Biochemist: The target is the bacterial large ribosomal subunit protein bL21: MATYAIVRDGGKQYRVTVGETLELDRVGIESGKKLTLSEVLLVGEGDSVKVGKPLVSGASVEVESLGEVKGDKLFPFFYRPKKNSSRRKKGHRQHYTRVKVTAVKG

The starting antibody Fv is: VH: QVQLVQSGAEVKKPGSSVKVSCKASGYDFDMYPISWVRQAPGQGLEYLGYIFPILDKINYNDKFKGRVTITADKSTSTAYMELSSLRSEDTAVYYCARLPLFDYEDNEAVWGQGTMVTVSS VL: DVVMTQSPLSLPVTLGQPASISCRSSQSLLNSNGDDNLYWFQQRPGQSPRRLIYKASNRDSGVPDRFSGSGSGTDFTLKISRVEAEDVGVYYCMQHLKGRATFGQGTKLEIK

This is the structural model for those sequences.
């Protein structure tokens, strides 16, 4: 049975297994750089489960950056005054780092 | 201290449904399965199934598959068990419990106080 | 499903005397870690069950040391070395192979 984990990164939780790709709310991480995700909430293998209090001691998830990706543009809703509004709506794009899970250590 | 507090007693007619709630406190609700067990008057314990919230994993006793629905609301730390097409034989006390269904470091088992469901015509 | 069989189903005991309850499973309860997935619960009259023994032989916190569990594989025993009035109730064994729990029929312990 494959080992899996629940990790917390940047306030978000991810269910991960080795070989899986996921997108983290991190930026400025070059493709090929290796990272360790240390906030492991749960590690499982088959019917064996370790639950953190709040983190599982000695557990970590290793990932390798596949580079930065841009998400879809998001436009905050604003009420606009009718009079003399010439401002363009401004969108922003969320930036992510795509990573590949290389190890789950429990 | 881990606590499981269940909704109050119910009297139902045959053919109807009942939904029992189980509110958890004192632990991280999402990280542990919650099981449902019933006990007819004068009878033994009968396992209904569990839900493991963080994994969205549900398992039912095959005897009750199709009539039992187990759910959880993570935002309120509450599990639910709904039993449909009630019969007089479903008259029982229904318990929620943290049972040792997986190997955990903290090996605590906790039961709710039980909810009496009476099915009578 | 794993069938759990308890004996006896009724156990009248004189205060201060020992009691012994047998539990047999239709298949081995040993897991890959070498632990038996066998548990003992006590249900006092009018109360919710409580766990006494986990993994066949480990006493839960707050459980008196007069309770002990033994056995492995398919045959298990719960012993009470000296029965007290507060021990009246029904005792259940439980297994959880493959994430599915089943209970024995229960053994009703009564004071003679």
């Amino acid at each position: 049975m494959a080992t899996y984990a629940i990790v917390r990164d940047g306030g978000k939780q991810y269910r991960v297994t080795v070989g899986e790709t996921l997108e983290l709310d991190r930026v400025g991480i070059e493709s090929g750089k290796k990272l360790t995700l240390s906030e492991v909430l749960l590690v499982g293998e088959g019917d064996s489960v370790k639950v953190g209090k709040p983190l599982v001691s000695g557990a970590s998830v290793e990932v390798e950056s596949l580079g930065e990706v841009k998400g879809d543009k998001l436009f905050p809703f604003f009420y606009r005054p009718k009079k003399n509004s010439s401002r363009r709506k401004k969108g922003h794009r969320q930036h992510y780092t795509r990573v590949k899970v290389t190890a789950v250590k429990g | 201290q881990v606590q499981l507090v269940q909704s109050g007693a119910e009297v139902k007619k045959p053919g109807s449904s009942v939904k029992v709630s189980c509110k958890a406190s004192g632990y991280d609700f999402d990280m542990y399965p919650i099981s449902w067990v019933r006990q007819a008057p004068g009878q033994g314990l009968e396992y209904l199934g569990y839900i493991f919230p963080i994994l969205d994993k549900i398992n039912y006793n095959d005897k009750f598959k199709g009539r039992v629905t187990i759910t959880a609301d993570k935002s309120t730390s509450t599990a639910y068990m709904e039993l449909s097409s009630l019969r007089s034989e479903d008259t029982a006390v229904y318990y929620c419990a943290r049972l040792p269904l997986f190997d955990y470091e903290d090996n605590e088992a906790v039961w709710g106080q039980g909810t009496m469901v009476t099915v009578s015509s | 499903d794993v069938v759990m069989t308890q004996s006896p189903l009724s156990l009248p005991v004189t205060l201060g005397q020992p009691a012994s309850i047998s539990c047999r499973s239709s298949q081995s309860l040993l897991n890959s870690n070498g632990d038996d997935n066998l548990y003992w619960f006590q249900q006092r009259p009018g109360q919710s069950p409580r766990r006494l023994i986990y993994k066949a032989s480990n006493r839960d916190s707050g459980v008196p040391d007069r309770f002990s569990g033994s056995g492995s594989g398919t045959d298990f025993t719960l012993k009470i070395s000296r029965v007290e009035a507060e021990d009246v109730g029904v005792y259940y064994c439980m297994q959880h192979l493959k994430g599915r729990a089943t209970f024995g029929q229960g053994t009703k312990l009564e004071i003679k």

Structural biologist: All the structures and binding effects we discuss are model predictions, not experimental findings.

Biochemist: Numbering each chain sequentially, the first trial swaps VH I to L at position 54 and Y to F at position 104. I54 rests on target I6, and Y104 on target V49 and V51. What's the effect on binding?

Structural biologist: Negative, by prediction, so the starting design remains the current lead. The variant has no reliable pose, leaving the cost of these conservative swaps unexplained.

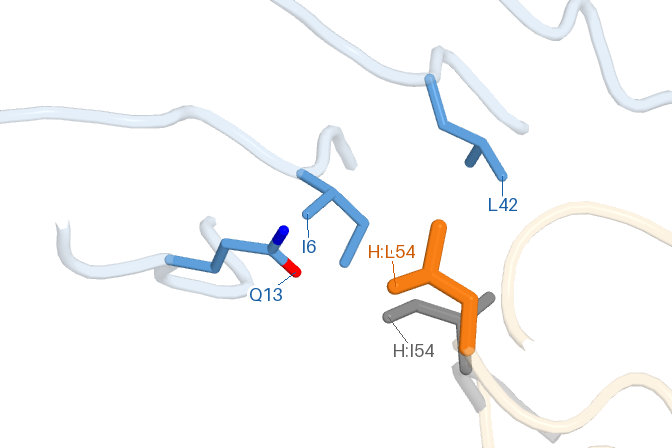
VH I to L at position 54 near target I6, Q13 and L42, with the old side chain gray, the new orange and target residues blue. These views use one predicted model apiece and draw its polar contacts as dashes; the text counts only contacts that most of the models share.

Biochemist: Next come VH L to R at position 55 and D to R at position 103. L55 touches target Y4 and R15, while D103 hydrogen-bonds to target V49, backbone to backbone. Which binds more strongly, variant or current lead?

Structural biologist: The current lead, in the model. The new contacts are uncertain, but an arginine near target R15 might be repelled.

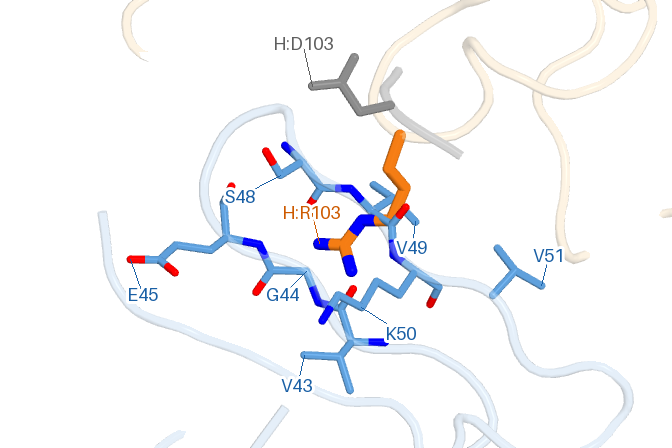
VH D to R at position 103, overlaid on the earlier pose near target E45, V49 and K50.

Biochemist: What's the binding outcome of VH M to L at position 31 with VL H to D at position 96? M31 nestles against target L41, L42 and V51; H96 has no stable contact.

Structural biologist: A predicted reduction, with no dependable placement. Branched leucine may fit that hydrophobic patch less readily than flexible methionine, though either swap could be responsible.

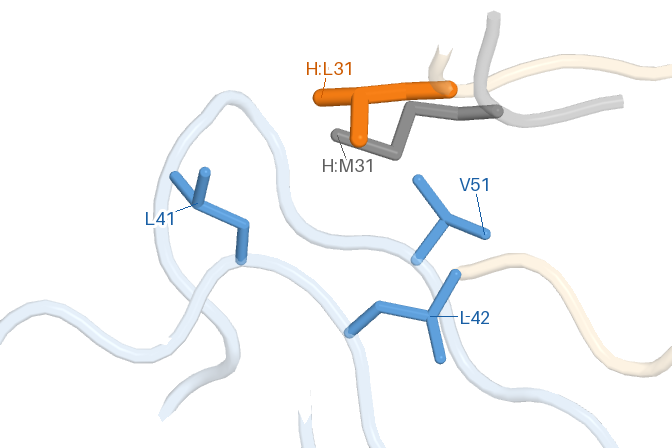
VH M to L at position 31 beside target L41, L42 and V51.

Biochemist: Now take VH L to Q at position 55, D to W at 56, F to R at 102 and D to Q at 106. On the target, L55 meets Y4 and R15, D56 grazes R15, F102 meets D47 and V49, and D106 salt-bridges K53. Is that tolerated?

Structural biologist: No, predicted affinity falls. The geometry is unresolved, but giving up two hydrophobic side chains and a salt bridge plausibly hurts.

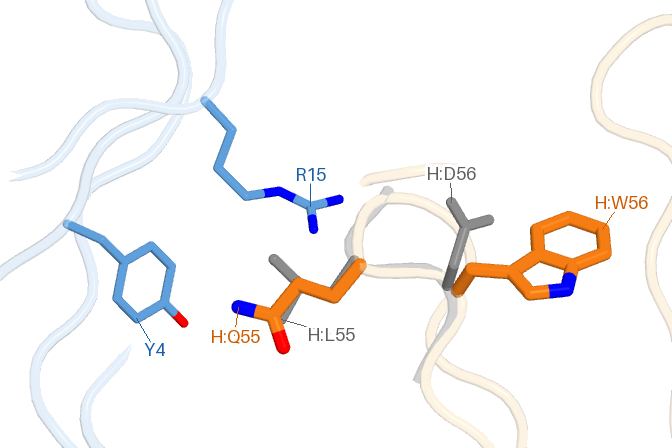
VH L to Q at position 55 and D to W at 56, overlaid on the earlier pose near target Y4 and R15.

Biochemist: What's the effect of VH F to L at position 52 and D to G at position 106? F52 brushes target L42, and D106 pairs with target K53.

Structural biologist: Negative, the model says, without settling on a pose. Glycine cannot keep the salt bridge, which may be part of the cost.

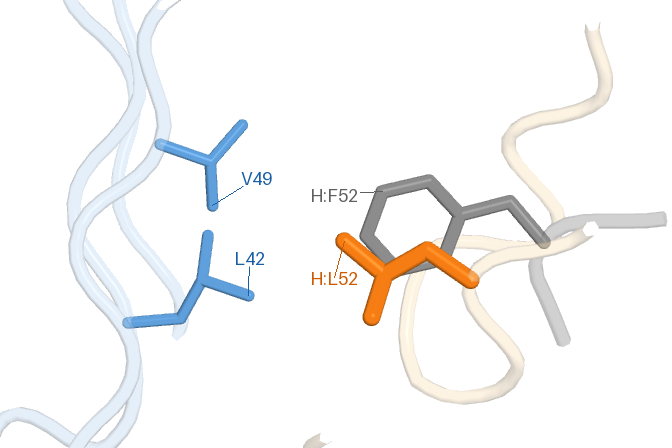
VH F to L at position 52 near target L42 and V49.

Biochemist: Rank VH M to G at position 31 plus L to Y at position 55 against the current lead. M31 covers target L41, L42 and V51, and L55 covers target Y4 and R15.

Structural biologist: The current lead is predicted to bind more strongly. I can't assign new contacts, but glycine leaves no side chain for packing, and tyrosine may be too bulky.

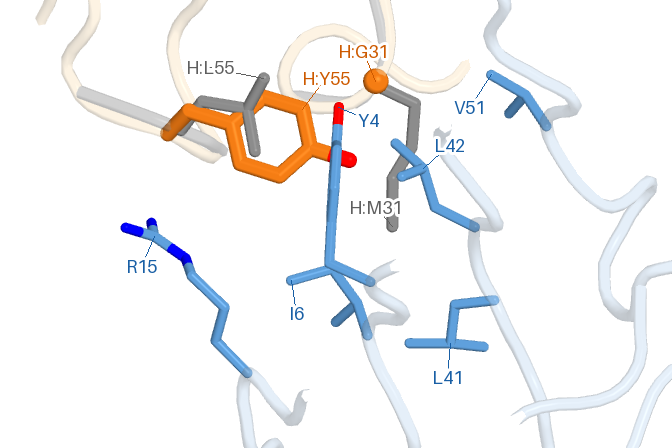
VH M to G at position 31 and L to Y at 55, overlaid on the earlier pose near target Y4, R15, L41, L42 and V51.

Biochemist: What's the outcome of VL D to N at position 36 and G to K at position 99? D36 makes no lasting contact, and G99 just reaches target D47.

Structural biologist: A predicted improvement, and both swaps enter the current lead. VL K99 forms a salt bridge with target D47, although VH F102 stops packing against that residue. The new charge pair is the likely benefit, but VL N36, still without stable contact, could help indirectly.

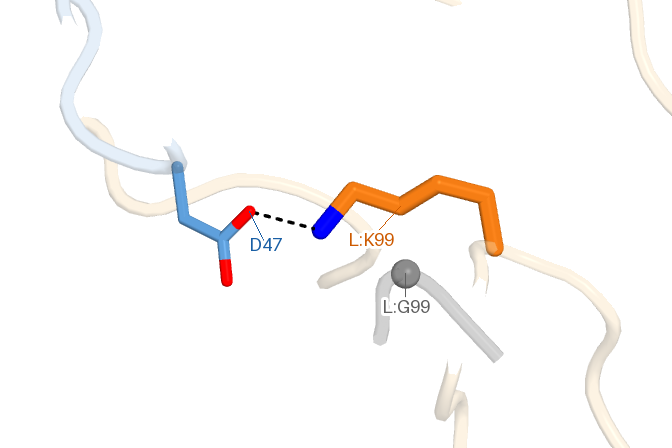
VL G to K at position 99 beside target D47.

Biochemist: Is VH M to K at position 31 tolerated alongside VL A to L at position 101? M31 lies on target L41, L42 and V51; A101 doesn't consistently touch the target.

Structural biologist: Yes, and predicted affinity even improves, so both carry forward. VH K31 keeps that packing and adds hydrogen bonds to the backbone of target G52 and P54. Lysine's hydrocarbon stem probably stands in for methionine while its amine reaches backbone carbonyls. VH F52, I54 and L55 also gain packing on target L42, L41 and I6, respectively. VL L101 makes no steady contact, though its share can't be separated.

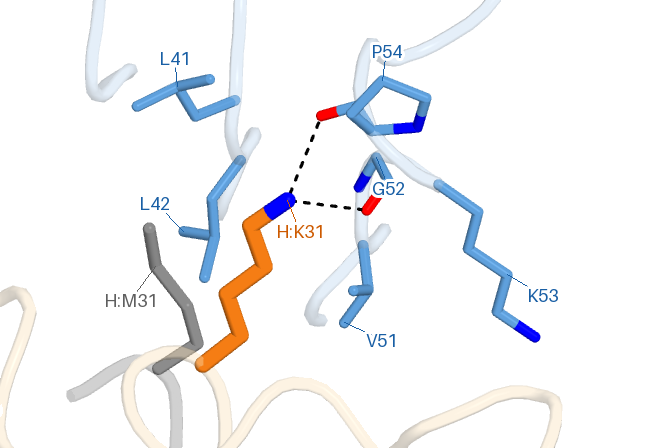
VH M to K at position 31 among target L41, L42, V51, G52 and P54.

Biochemist: Next are VH K to R at position 31, F to H at 52, L to N at 55 and F to L at 102. K31 and F52 have the contacts you just described. L55 touches target I6 and has a backbone hydrogen bond to target R15, and F102 again meets target D47 and V49. The effect?

Structural biologist: Negative, by a large predicted margin. No trustworthy pose emerges, but the more polar residues at VH 52 and 55 may undermine hydrophobic packing.

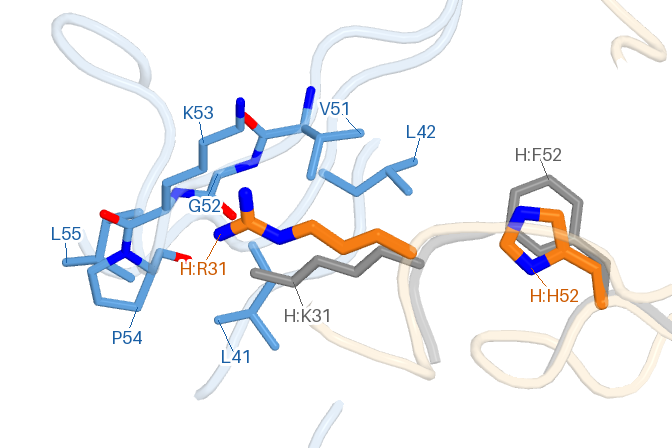
VH K to R at position 31 and F to H at 52, overlaid on the earlier pose near target L41, L42, V51 and G52.

Biochemist: How does VH K to L at position 31 with VL L to I at position 97 rank against the current lead? K31 spans the hydrophobic patch and bonds to target G52 and P54; L97 has no regular partner.

Structural biologist: The current lead is predicted to be far stronger. The variant's placement is unclear, but leucine cannot make those side-chain hydrogen bonds. It also featured here in an earlier loss, likewise with a companion swap.

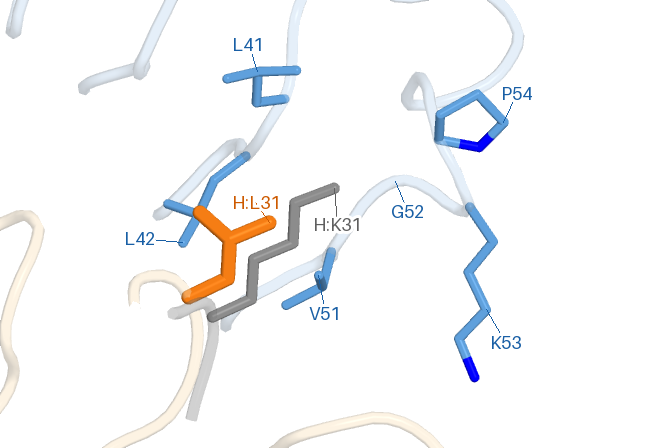
VH K to L at position 31 near target L41, L42, V51, G52 and P54.

Biochemist: What's the outcome of VH D to R at position 56 and E to V at position 105? They only skim target R15 and V49, respectively.

Structural biologist: A large computed reduction, with no convincing pose. Such faint contacts don't explain it, though repulsion between the new arginine and target R15 is conceivable.

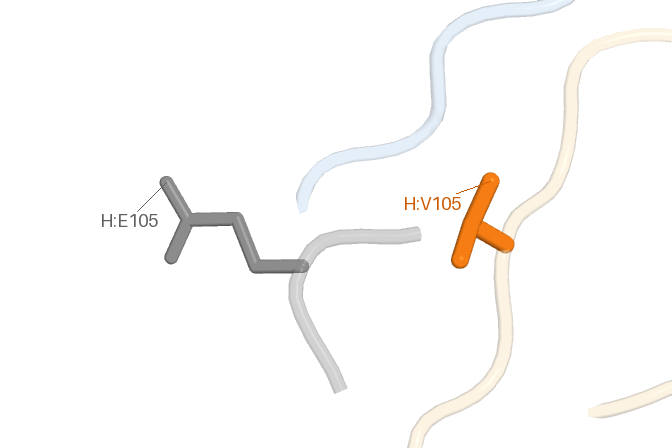
VH E to V at position 105, overlaid on the earlier pose, with no target residue close enough to draw.

Biochemist: Are VH F to E at position 52 and L to F at position 55 tolerated? F52 leans on target L42, and L55 engages target I6 and R15.

Structural biologist: No, predicted affinity drops sharply. Without a firm pose, I can only infer that glutamate suits the greasy target L42 poorly, and that phenylalanine may crowd its site.

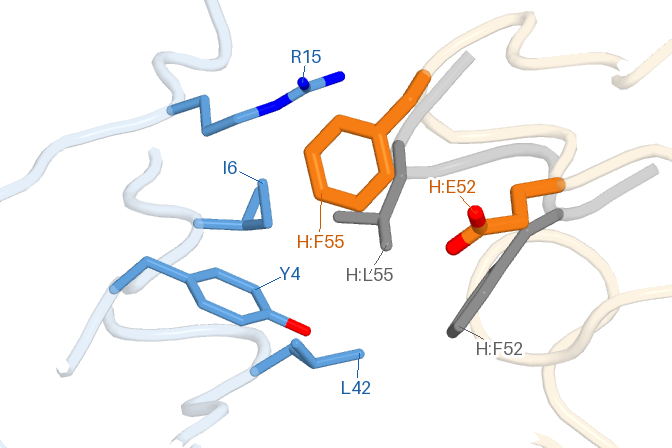
VH F to E at position 52 and L to F at 55, overlaid on the earlier pose near target Y4, I6, R15 and L42.

Biochemist: Consider VH K to N at position 31, L to F at 55, F to W at 102 and Y to F at 104. On the target, K31 holds the hydrophobic patch and nearby backbone, L55 meets I6 and R15, and the aromatics cover D47, V49 and V51. A verdict on the effect?

Structural biologist: Negative, and heavily so in the prediction. The new contacts are undetermined. Asparagine probably lacks lysine's reach, and the larger side chains at VH 55 and 102 may not fit.

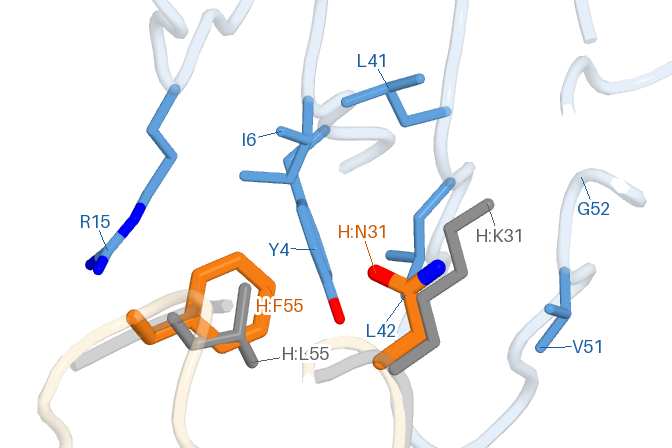
VH K to N at position 31 and L to F at 55, overlaid on the earlier pose near target I6, R15, L41, L42 and V51.

Biochemist: Rank VH I to E at position 54, F to E at 102, Y to R at 104 and D to S at 106 against the current lead. On the target, I54 touches I6 and L41, F102 touches D47 and V49, Y104 touches V49 and V51, and D106 pairs with K53.

Structural biologist: The current lead binds far more strongly in the model, which can't place the variant securely. Putting charges against hydrophobic surfaces while removing a salt bridge is a likely cause.

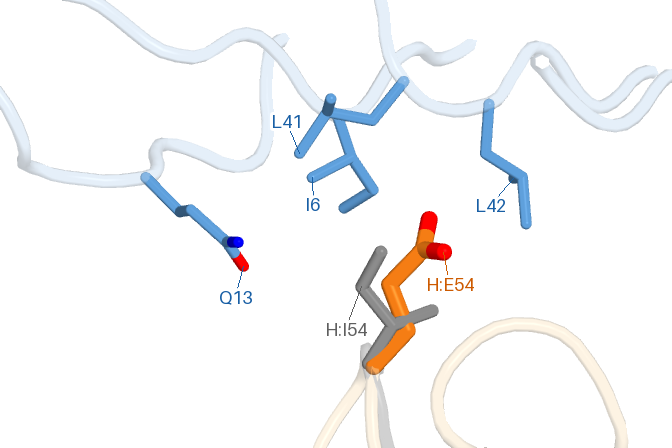
VH I to E at position 54, overlaid on the earlier pose near target I6, Q13, L41 and L42.

Biochemist: What's the outcome of VH I to L at position 34 and A to E at 109, with VL N to K at position 33 and H to T at 96? None of the old residues contacts the target steadily.

Structural biologist: A predicted improvement, so all four join the current lead. Only VL K33 gains a stable contact, a hydrogen bond to target S48. Meanwhile VH D103 no longer presses against the like-charged target D47. Lysine's reach and the eased repulsion may both help, but no swap is isolated.

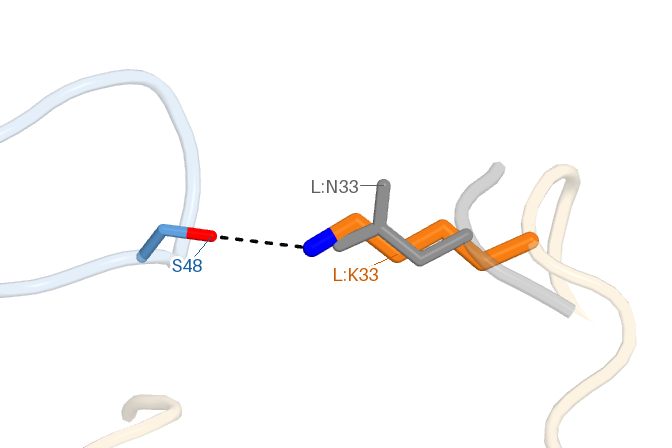
VL N to K at position 33 beside target S48.

Biochemist: Which design is best overall?

Structural biologist: That one, with a confidently modelled interface and far better predicted binding than the start: VH: QVQLVQSGAEVKKPGSSVKVSCKASGYDFDKYPLSWVRQAPGQGLEYLGYIFPILDKINYNDKFKGRVTITADKSTSTAYMELSSLRSEDTAVYYCARLPLFDYEDNEEVWGQGTMVTVSS VL: DVVMTQSPLSLPVTLGQPASISCRSSQSLLNSKGDNNLYWFQQRPGQSPRRLIYKASNRDSGVPDRFSGSGSGTDFTLKISRVEAEDVGVYYCMQTLKKRLTFGQGTKLEIK

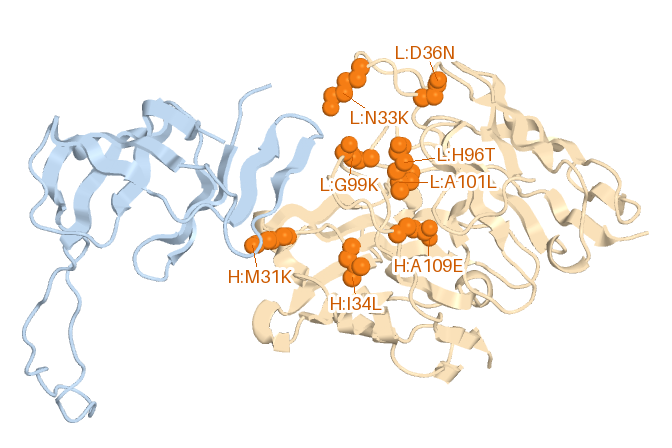
The whole final complex, with the target pale blue, the binder pale orange and side chains that differ from the start as orange spheres.

Biochemist: So what does this target want from a binder?

Structural biologist: The predictions favor hydrophobic packing on its strands. That means VH F52, I54 and L55 against target Y4, I6, L41 and L42, and aromatic VH Y32, F102 and Y104 over target V49 and V51. At VH 31 they favor lysine, which both packs and hydrogen-bonds to the target backbone.

Polar partners complete the modelled interface. VH D103 pairs its backbone with target D47 and V49, acidic VH D106 meets target K53, and VL K99 and K33 reach target D47 and S48, respectively.

Swaps always came in groups, so single-position rules are inferences. Still, the predictions argue against charged or polar replacements at VH 52, 54, 55 and 102, aromatic bulk at VH 55, shorter side chains at VH 31, and losing the acid at VH 106.